A helical minibinder against the ZTL protein

The binder covers a largely nonpolar surface near the C-terminal end of the ZTL protein sequence shown here, where helices and their adjoining loops present proline, leucine, valine and methionine, edged by charged side chains. Structures and outcomes alike are computed, so every verdict on binding rests on a prediction rather than a measurement.

Target sequence: MGNILVLAGVNGAGKSSLLGTLLQEDGASWYNPDAFTRQLVEQGWTLEEANAQAWQEGVRRLRQAMADGSDFAFETTLGATTIPRLLREASVQHTVAVWFCGLATVDLHVQRVAARVAAGGHAIPEHKIRARYDTSRANLIALLPHLAVLHVYDNSAPADAAGQAAPMLVLELDRSGLHYPQTPAELAQVPDWAKPIVMAALETRRVS

Starting binder, 76 residues: RKRREDEEIMSAFAKEVKEKIKEVFPLTDEDEDEIDDLGEIVIALFRSGFDLEEVIILFLMRLGNILEKIKKRRKR

Predicted complex (target, then binder):
Amino acid sequence: MGNILVLAGVNGAGKSSLLGTLLQEDGASWYNPDAFTRQLVEQGWTLEEANAQAWQEGVRRLRQAMADGSDFAFETTLGATTIPRLLREASVQHTVAVWFCGLATVDLHVQRVAARVAAGGHAIPEHKIRARYDTSRANLIALLPHLAVLHVYDNSAPADAAGQAAPMLVLELDRSGLHYPQTPAELAQVPDWAKPIVMAALETRRVS
Amino acid sequence: RKRREDEEIMSAFAKEVKEKIKEVFPLTDEDEDEIDDLGEIVIALFRSGFDLEEVIILFLMRLGNILEKIKKRRKR
């Protein structure tokens, strides 16, 4: 049974820092649609065309892995409709694992994207970031019963003096059950943005 | 919002529900512990600012699961 590995989060969440610390020795070649977009823009494509092409290529690779039972690892905002639907379908014959990274507020996402654009990244319309903030969480909640693994992190804290991010664990579950949060003290630490996700996990992770 | 008043009401509700269950279902010590643990989690969720409607739904769903387990054991 093949593995589908998903690094999810709205633009600006800090997915790349999670990738480097959690997933670097899995042997997977991660598809990054933003990197694909950058390559196409450097080749002369408009940003709009490049984004559309990067999205289509991600869907094509995911469908191919679903069809041939192979592994696939990729990054996504999880903010649209097609990828969440395909992941639900894939869960019938693949192990689907998600690492989701989020920030306390949508304004923080907007601020961090703006900083990245100032440093040479490509622009993302603010209204898309705002829409994805809501839809990515709703999509994750809807997927939750179908996931073999889900880890959720809050990456709101600024990097320390050495430039190191310190993502805070919010939720950890697998097929054997919910592993974090379990105690009243741990529940008290759940950030507001993630409370609907943790609530949904508590509702669905009694093994039955 | 009147969260402290609502928290006190939720705690009293959970205790009353448990007492009513004991009148109808033969509870083992483990069953009672499980129901007590559920009540503690429900109160912690409410105290921590989780949505009240969802907390009530969680309580009822998990309690129902516990009671179905007891019902199956009784029939056998």

The binder's second helix lays E40 and A44 against target P184, I41 against L187, and L45 against L187, M199 and L202. Binder F50, in the following loop, meets target V190, K195, V198 and M199, and the third helix contributes E54, L58 and R62. Each step makes one or more replacements in the best design so far, called the reference.

The first step, L58N, has a negative predicted binding outlook. Binder L58 rests against target M199, L202 and E203, whereas the variant has no reliable placement on the target. A small polar amide is presumably a poor cover for methionine and leucine. The starting design remains the reference.

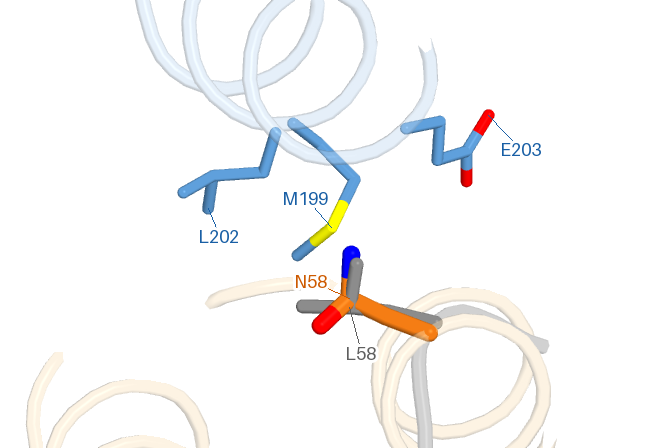
L58N beside target M199, L202 and E203, with the old side chain gray, the new one orange and the target's residues blue. Only one of the repeated predictions is pictured each time, with dashes for its possible hydrogen bonds; the description keeps to bonds found in a majority of the models.

With D33K, the reference is predicted to be outperformed as a binder. Neither side chain at this second-helix position keeps contact with the target, and binder L45 loses its touch on M199, so the contacts do not explain the gain. D33K is carried forward.

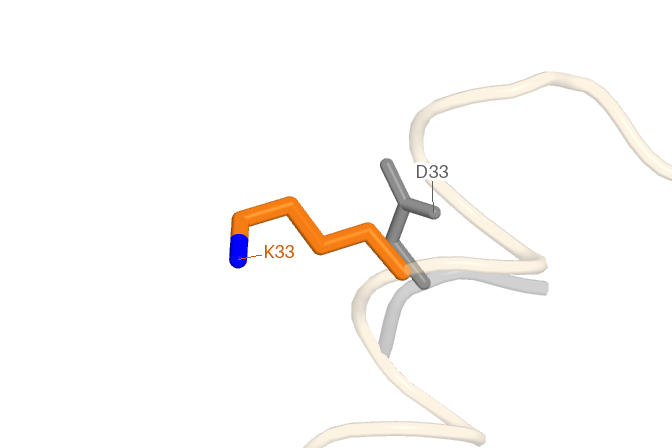
D33K, with no target residue near enough to draw.

For L45V, the computed result is a large loss of binding. Binder L45 lies against target L187 and L202, and with valine no convincing complex forms. Valine is just as nonpolar but shorter and branched near the backbone, which suggests that this site depends on shape. Leucine stays.

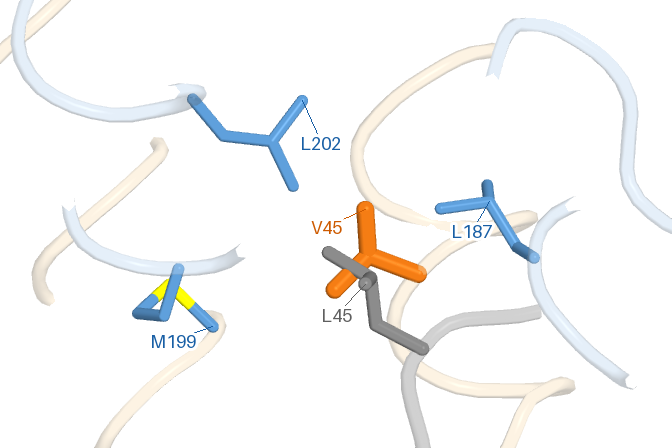
L45V with target L187, M199 and L202.

When L45Y/S48Q/E54Q is introduced, modelled binding is greatly weakened, and the set is dropped. It alters the leucine facing target L187 and L202, the serine with a backbone hydrogen bond to K195, and the glutamate lying on M199. No dependable arrangement emerges. Tyrosine may be too bulky, but the three effects cannot be separated.

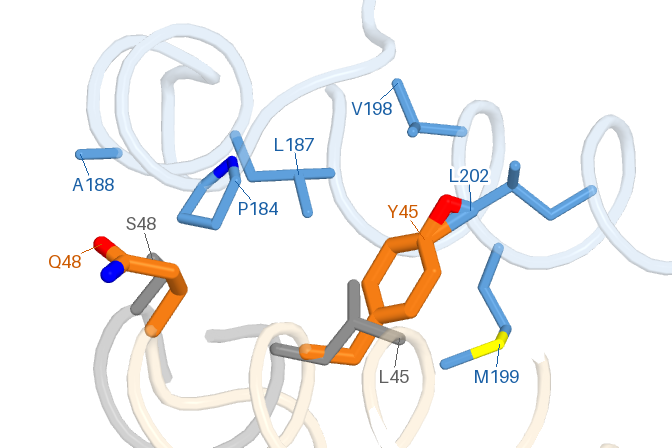
L45Y and S48Q with target P184, L187, A188, V198, M199 and L202.

The G49K/F50L/E54D replacements severely compromise predicted affinity and are discarded. In the binder's loop, G49 only grazes target K195, while F50 spreads over V190, K195, V198 and M199. The variant finds no settled position. Losing the ring, placing lysine near lysine, or shortening the side chain on M199 could each contribute.

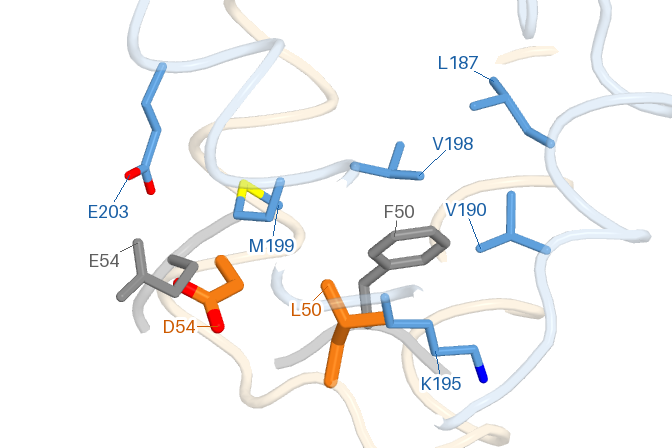
F50L and E54D with target L187, V190, K195, V198, M199 and E203.

For L45M/F50L/E54I, the predicted outlook is strongly negative. All three new side chains are nonpolar, yet the model cannot place the binder with any certainty. Greasiness alone apparently does not reproduce the original fit against target L187, V198, M199 and L202. The reference stands.

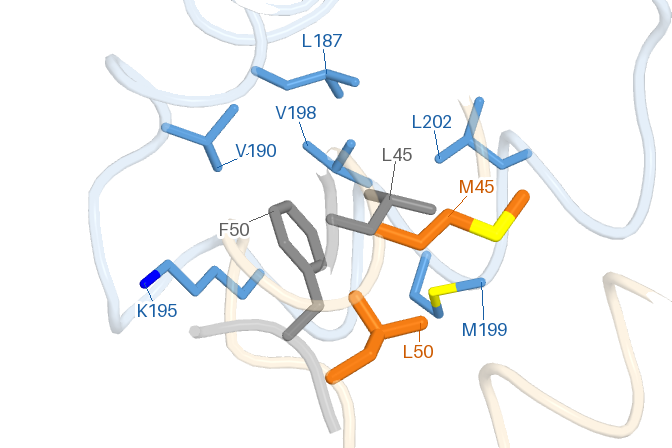
F50L and L45M, overlaid on the earlier pose, with target L187, V190, K195, V198, M199 and L202.

With E40D, the reference is expected to be matched as a binder. Binder E40 leans on target P184, and the shorter aspartate no longer holds that contact, which therefore seems to matter little. The replacement is not adopted.

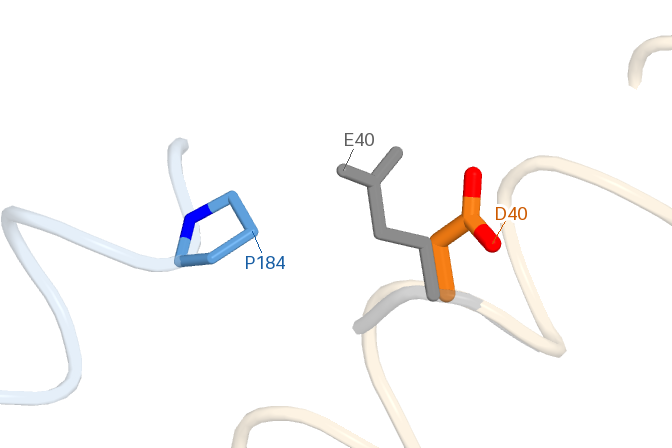
E40D beside target P184.

For E40N/L45F/L58K, the computed result is a heavy loss of binding, with no credible complex. Besides changing the contact with target P184, the set puts a rigid ring where leucine meets L187 and L202, and a charge where leucine covers M199 and L202. Either could be costly, and none of the set is kept.

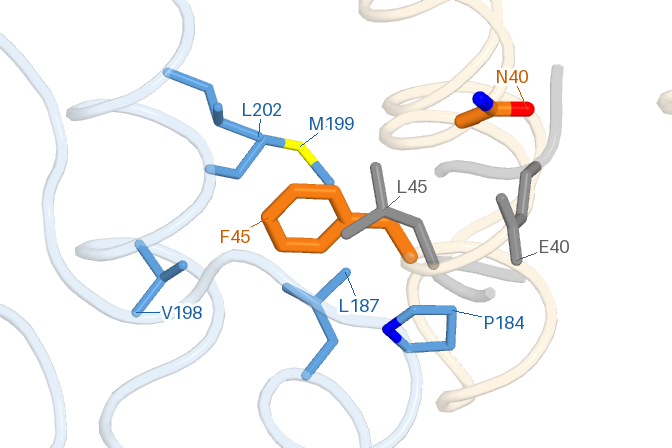
L45F and E40N with target P184, L187, V198, M199 and L202.

When R1N is introduced, predicted binding is essentially unchanged. The binder's first residue makes no lasting contact with the target in either form, and arginine stays.

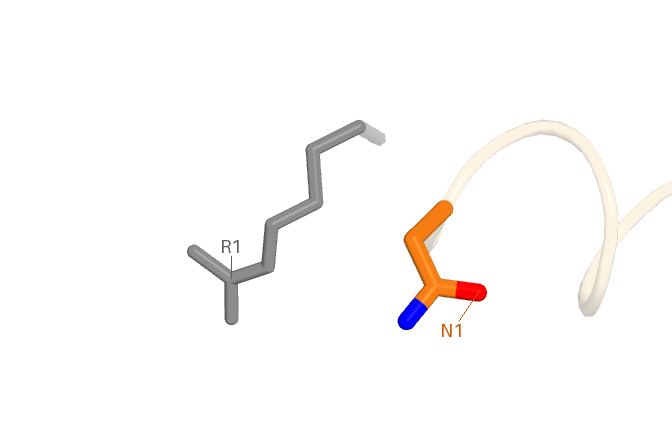
R1N, with the old binder overlaid on the new pose and no target residue in range.

The V55L replacement sharply reduces predicted affinity and is set aside. Binder V55, in the third helix, only brushes target M199, yet the variant loses any well-defined placement. So light a contact hardly explains this, although the longer leucine may crowd the interface or the binder's own helices.

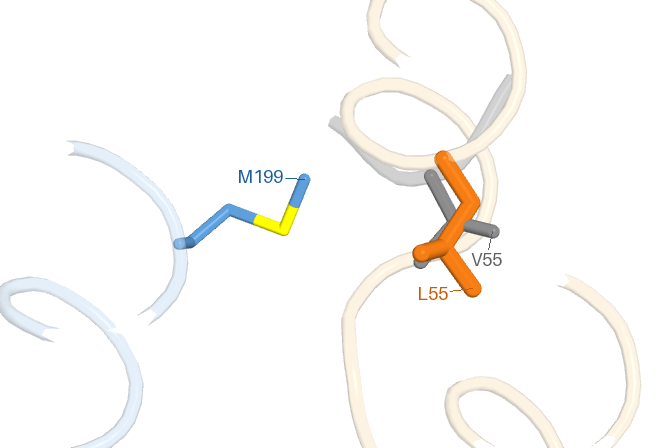
V55L beside target M199.

The binding outlook for L45W/G49W/F50E is computed to be far poorer. Tryptophans replace the leucine on target L187 and L202 and the glycine near K195, while a carboxylate replaces the ring on V190, V198 and M199. No trustworthy complex results, plausibly through crowding or the cost of burying a charge. The reference is retained.

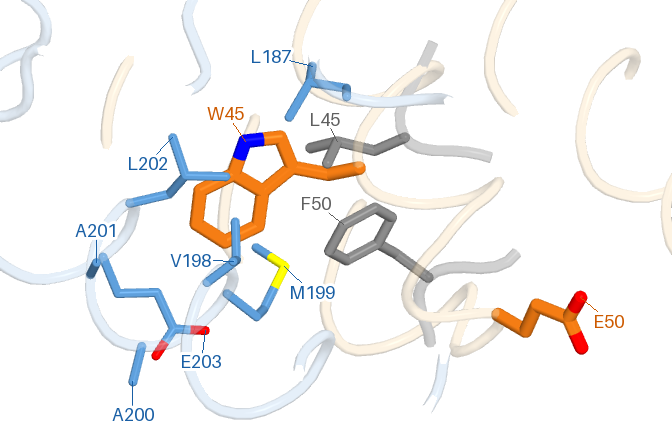
L45W and F50E, overlaid on the earlier pose, with target L187 and V198 through E203.

Against L45G/F50L/R62L, the reference is predicted to remain much the better binder. The set removes the side chain at binder position 45, shrinks the one at 50, and takes away the arginine that hydrogen-bonds to the backbone of target L202. The variant's position is unresolved, and the blame cannot be apportioned.

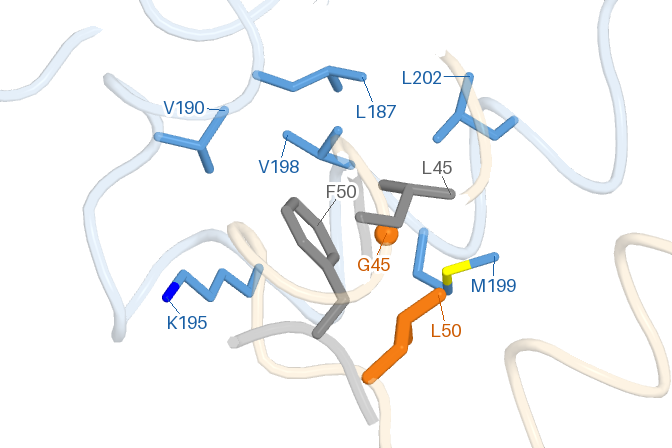
F50L and L45G, overlaid on the earlier pose, with target L187, V190, K195, V198, M199 and L202.

For E54R, the computed result is a gain in binding. Binder E54 lies on target M199 but holds its negative charge close to E203. Arginine keeps the M199 contact and forms a salt bridge with E203, so the gain probably comes from turning repulsion into attraction. E54R joins the reference.

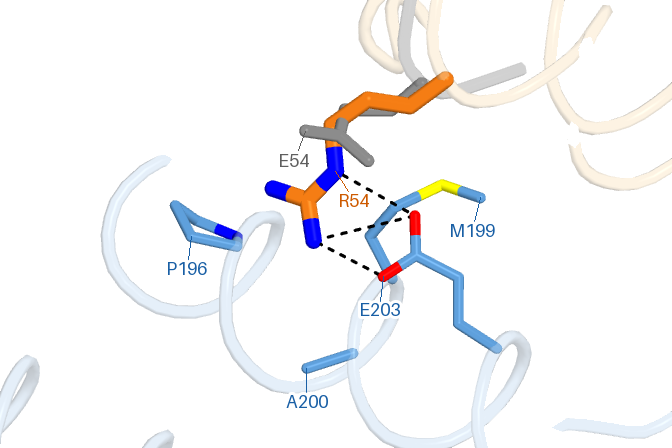
E54R with target P196, M199, A200 and E203.

When L45K/S48T/L58I is introduced, modelled binding is much weaker, and the set is dropped. Binder S48 now hydrogen-bonds to the backbone of target A188 as well as keeping its link to K195, but the variant has no secure placement. Lysine facing L187 and L202 is a likely liability, though threonine and isoleucine, both branched near the backbone, may also fit poorly.

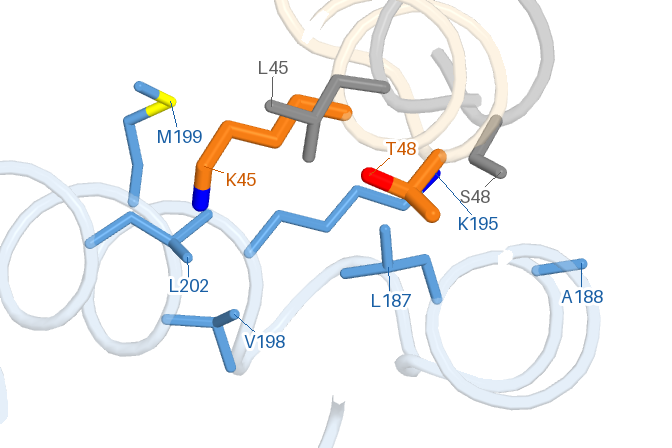
L45K and S48T, overlaid on the earlier pose, with target L187, A188, K195, V198, M199 and L202.

The I41Y/S48N/N65D replacements boost predicted affinity, and all are carried forward. Where binder I41 meets only target L187, tyrosine also reaches Q182, T183, L202 and V207 and hydrogen-bonds to the backbone of P181. Binder N48 trades the hydrogen bond to A188 for packing against it, and keeps the backbone bond to K195. Binder N65 scarcely reaches target V207, whereas D65 lies against R206 and forms a salt bridge with it. The ring and the charge pair both look useful, but neither is tested alone.

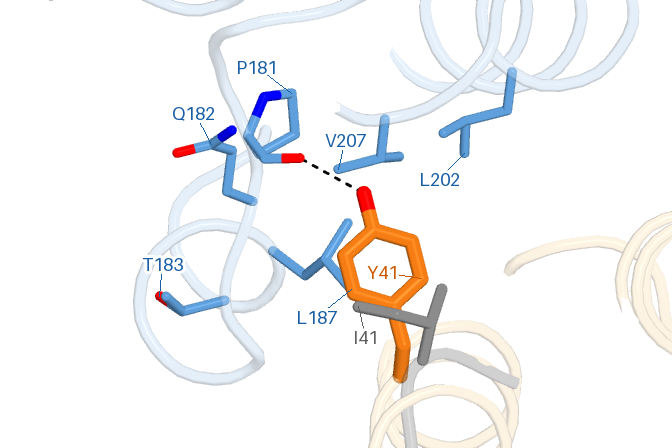
I41Y with target P181, Q182, T183, L187, L202 and V207.

For L58Y, the predicted binding outlook is neutral. Tyrosine covers target M199 and L202 as leucine does, while binder R62 loses a hydrogen bond to the backbone of R205. The site seems to have room for a ring, but the reference keeps leucine.

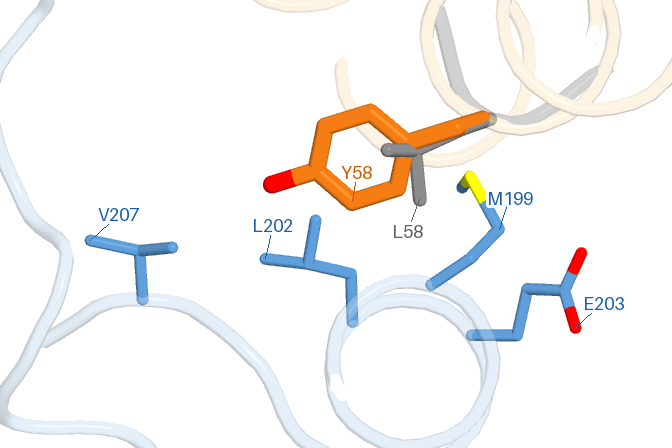
L58Y with target M199, L202, E203 and V207.

With K20A/V55T/L58Y, the reference is predicted to be outperformed, and the set is adopted. Binder position 20 stays clear of the target, and T55, similar in size to valine, still only skims M199. Y58 covers M199 and L202 and now reaches target R205, which also meets binder M61 and forms a salt bridge with D65. Binder F50 gains L187, while Y41 loses V207 and R62 loses its hydrogen bonds to the L202 and R205 backbone. Since L58Y alone is neutral, the gain seems to need one or both of its companions.

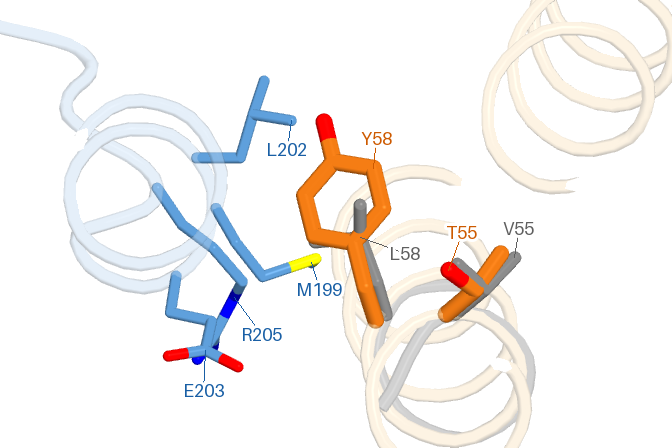
L58Y and V55T with target M199, L202, E203 and R205.

This design, carrying K20A/D33K/I41Y/S48N/E54R/V55T/L58Y/N65D, is the best overall. It is predicted to bind far better than the start, with a confidently modelled interface.

Final binder: RKRREDEEIMSAFAKEVKEAIKEVFPLTDEDEKEIDDLGEYVIALFRNGFDLERTIIYFLMRLGDILEKIKKRRKR

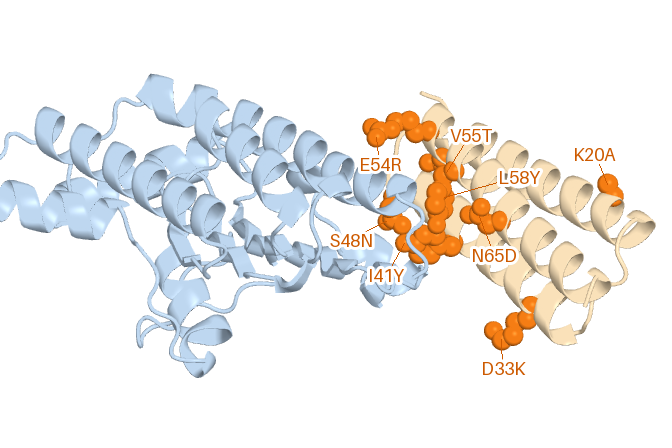
The whole final complex, with the target pale blue, the binder pale orange and side chains that differ from the start as orange spheres.

The predictions favor a closely fitted nonpolar centre over target L187, V198, M199 and L202. They favor leucine at binder position 45 and phenylalanine at 50: every variant altering either fares far worse, although only L45V isolates one of them. Position 58 accepts leucine or tyrosine, with a small polar side chain best avoided, and position 55 accommodates valine or threonine but not the longer leucine. Around this centre, the best design uses tyrosine at 41 to reach the target's P181 backbone, alanine at 44 against P184, and asparagine at 48 beside A188 and K195. At the rim, the predictions favor complementary charges: arginine rather than glutamate at 54, facing target E203, and, on less direct evidence, aspartate at 65 near target R205 and R206.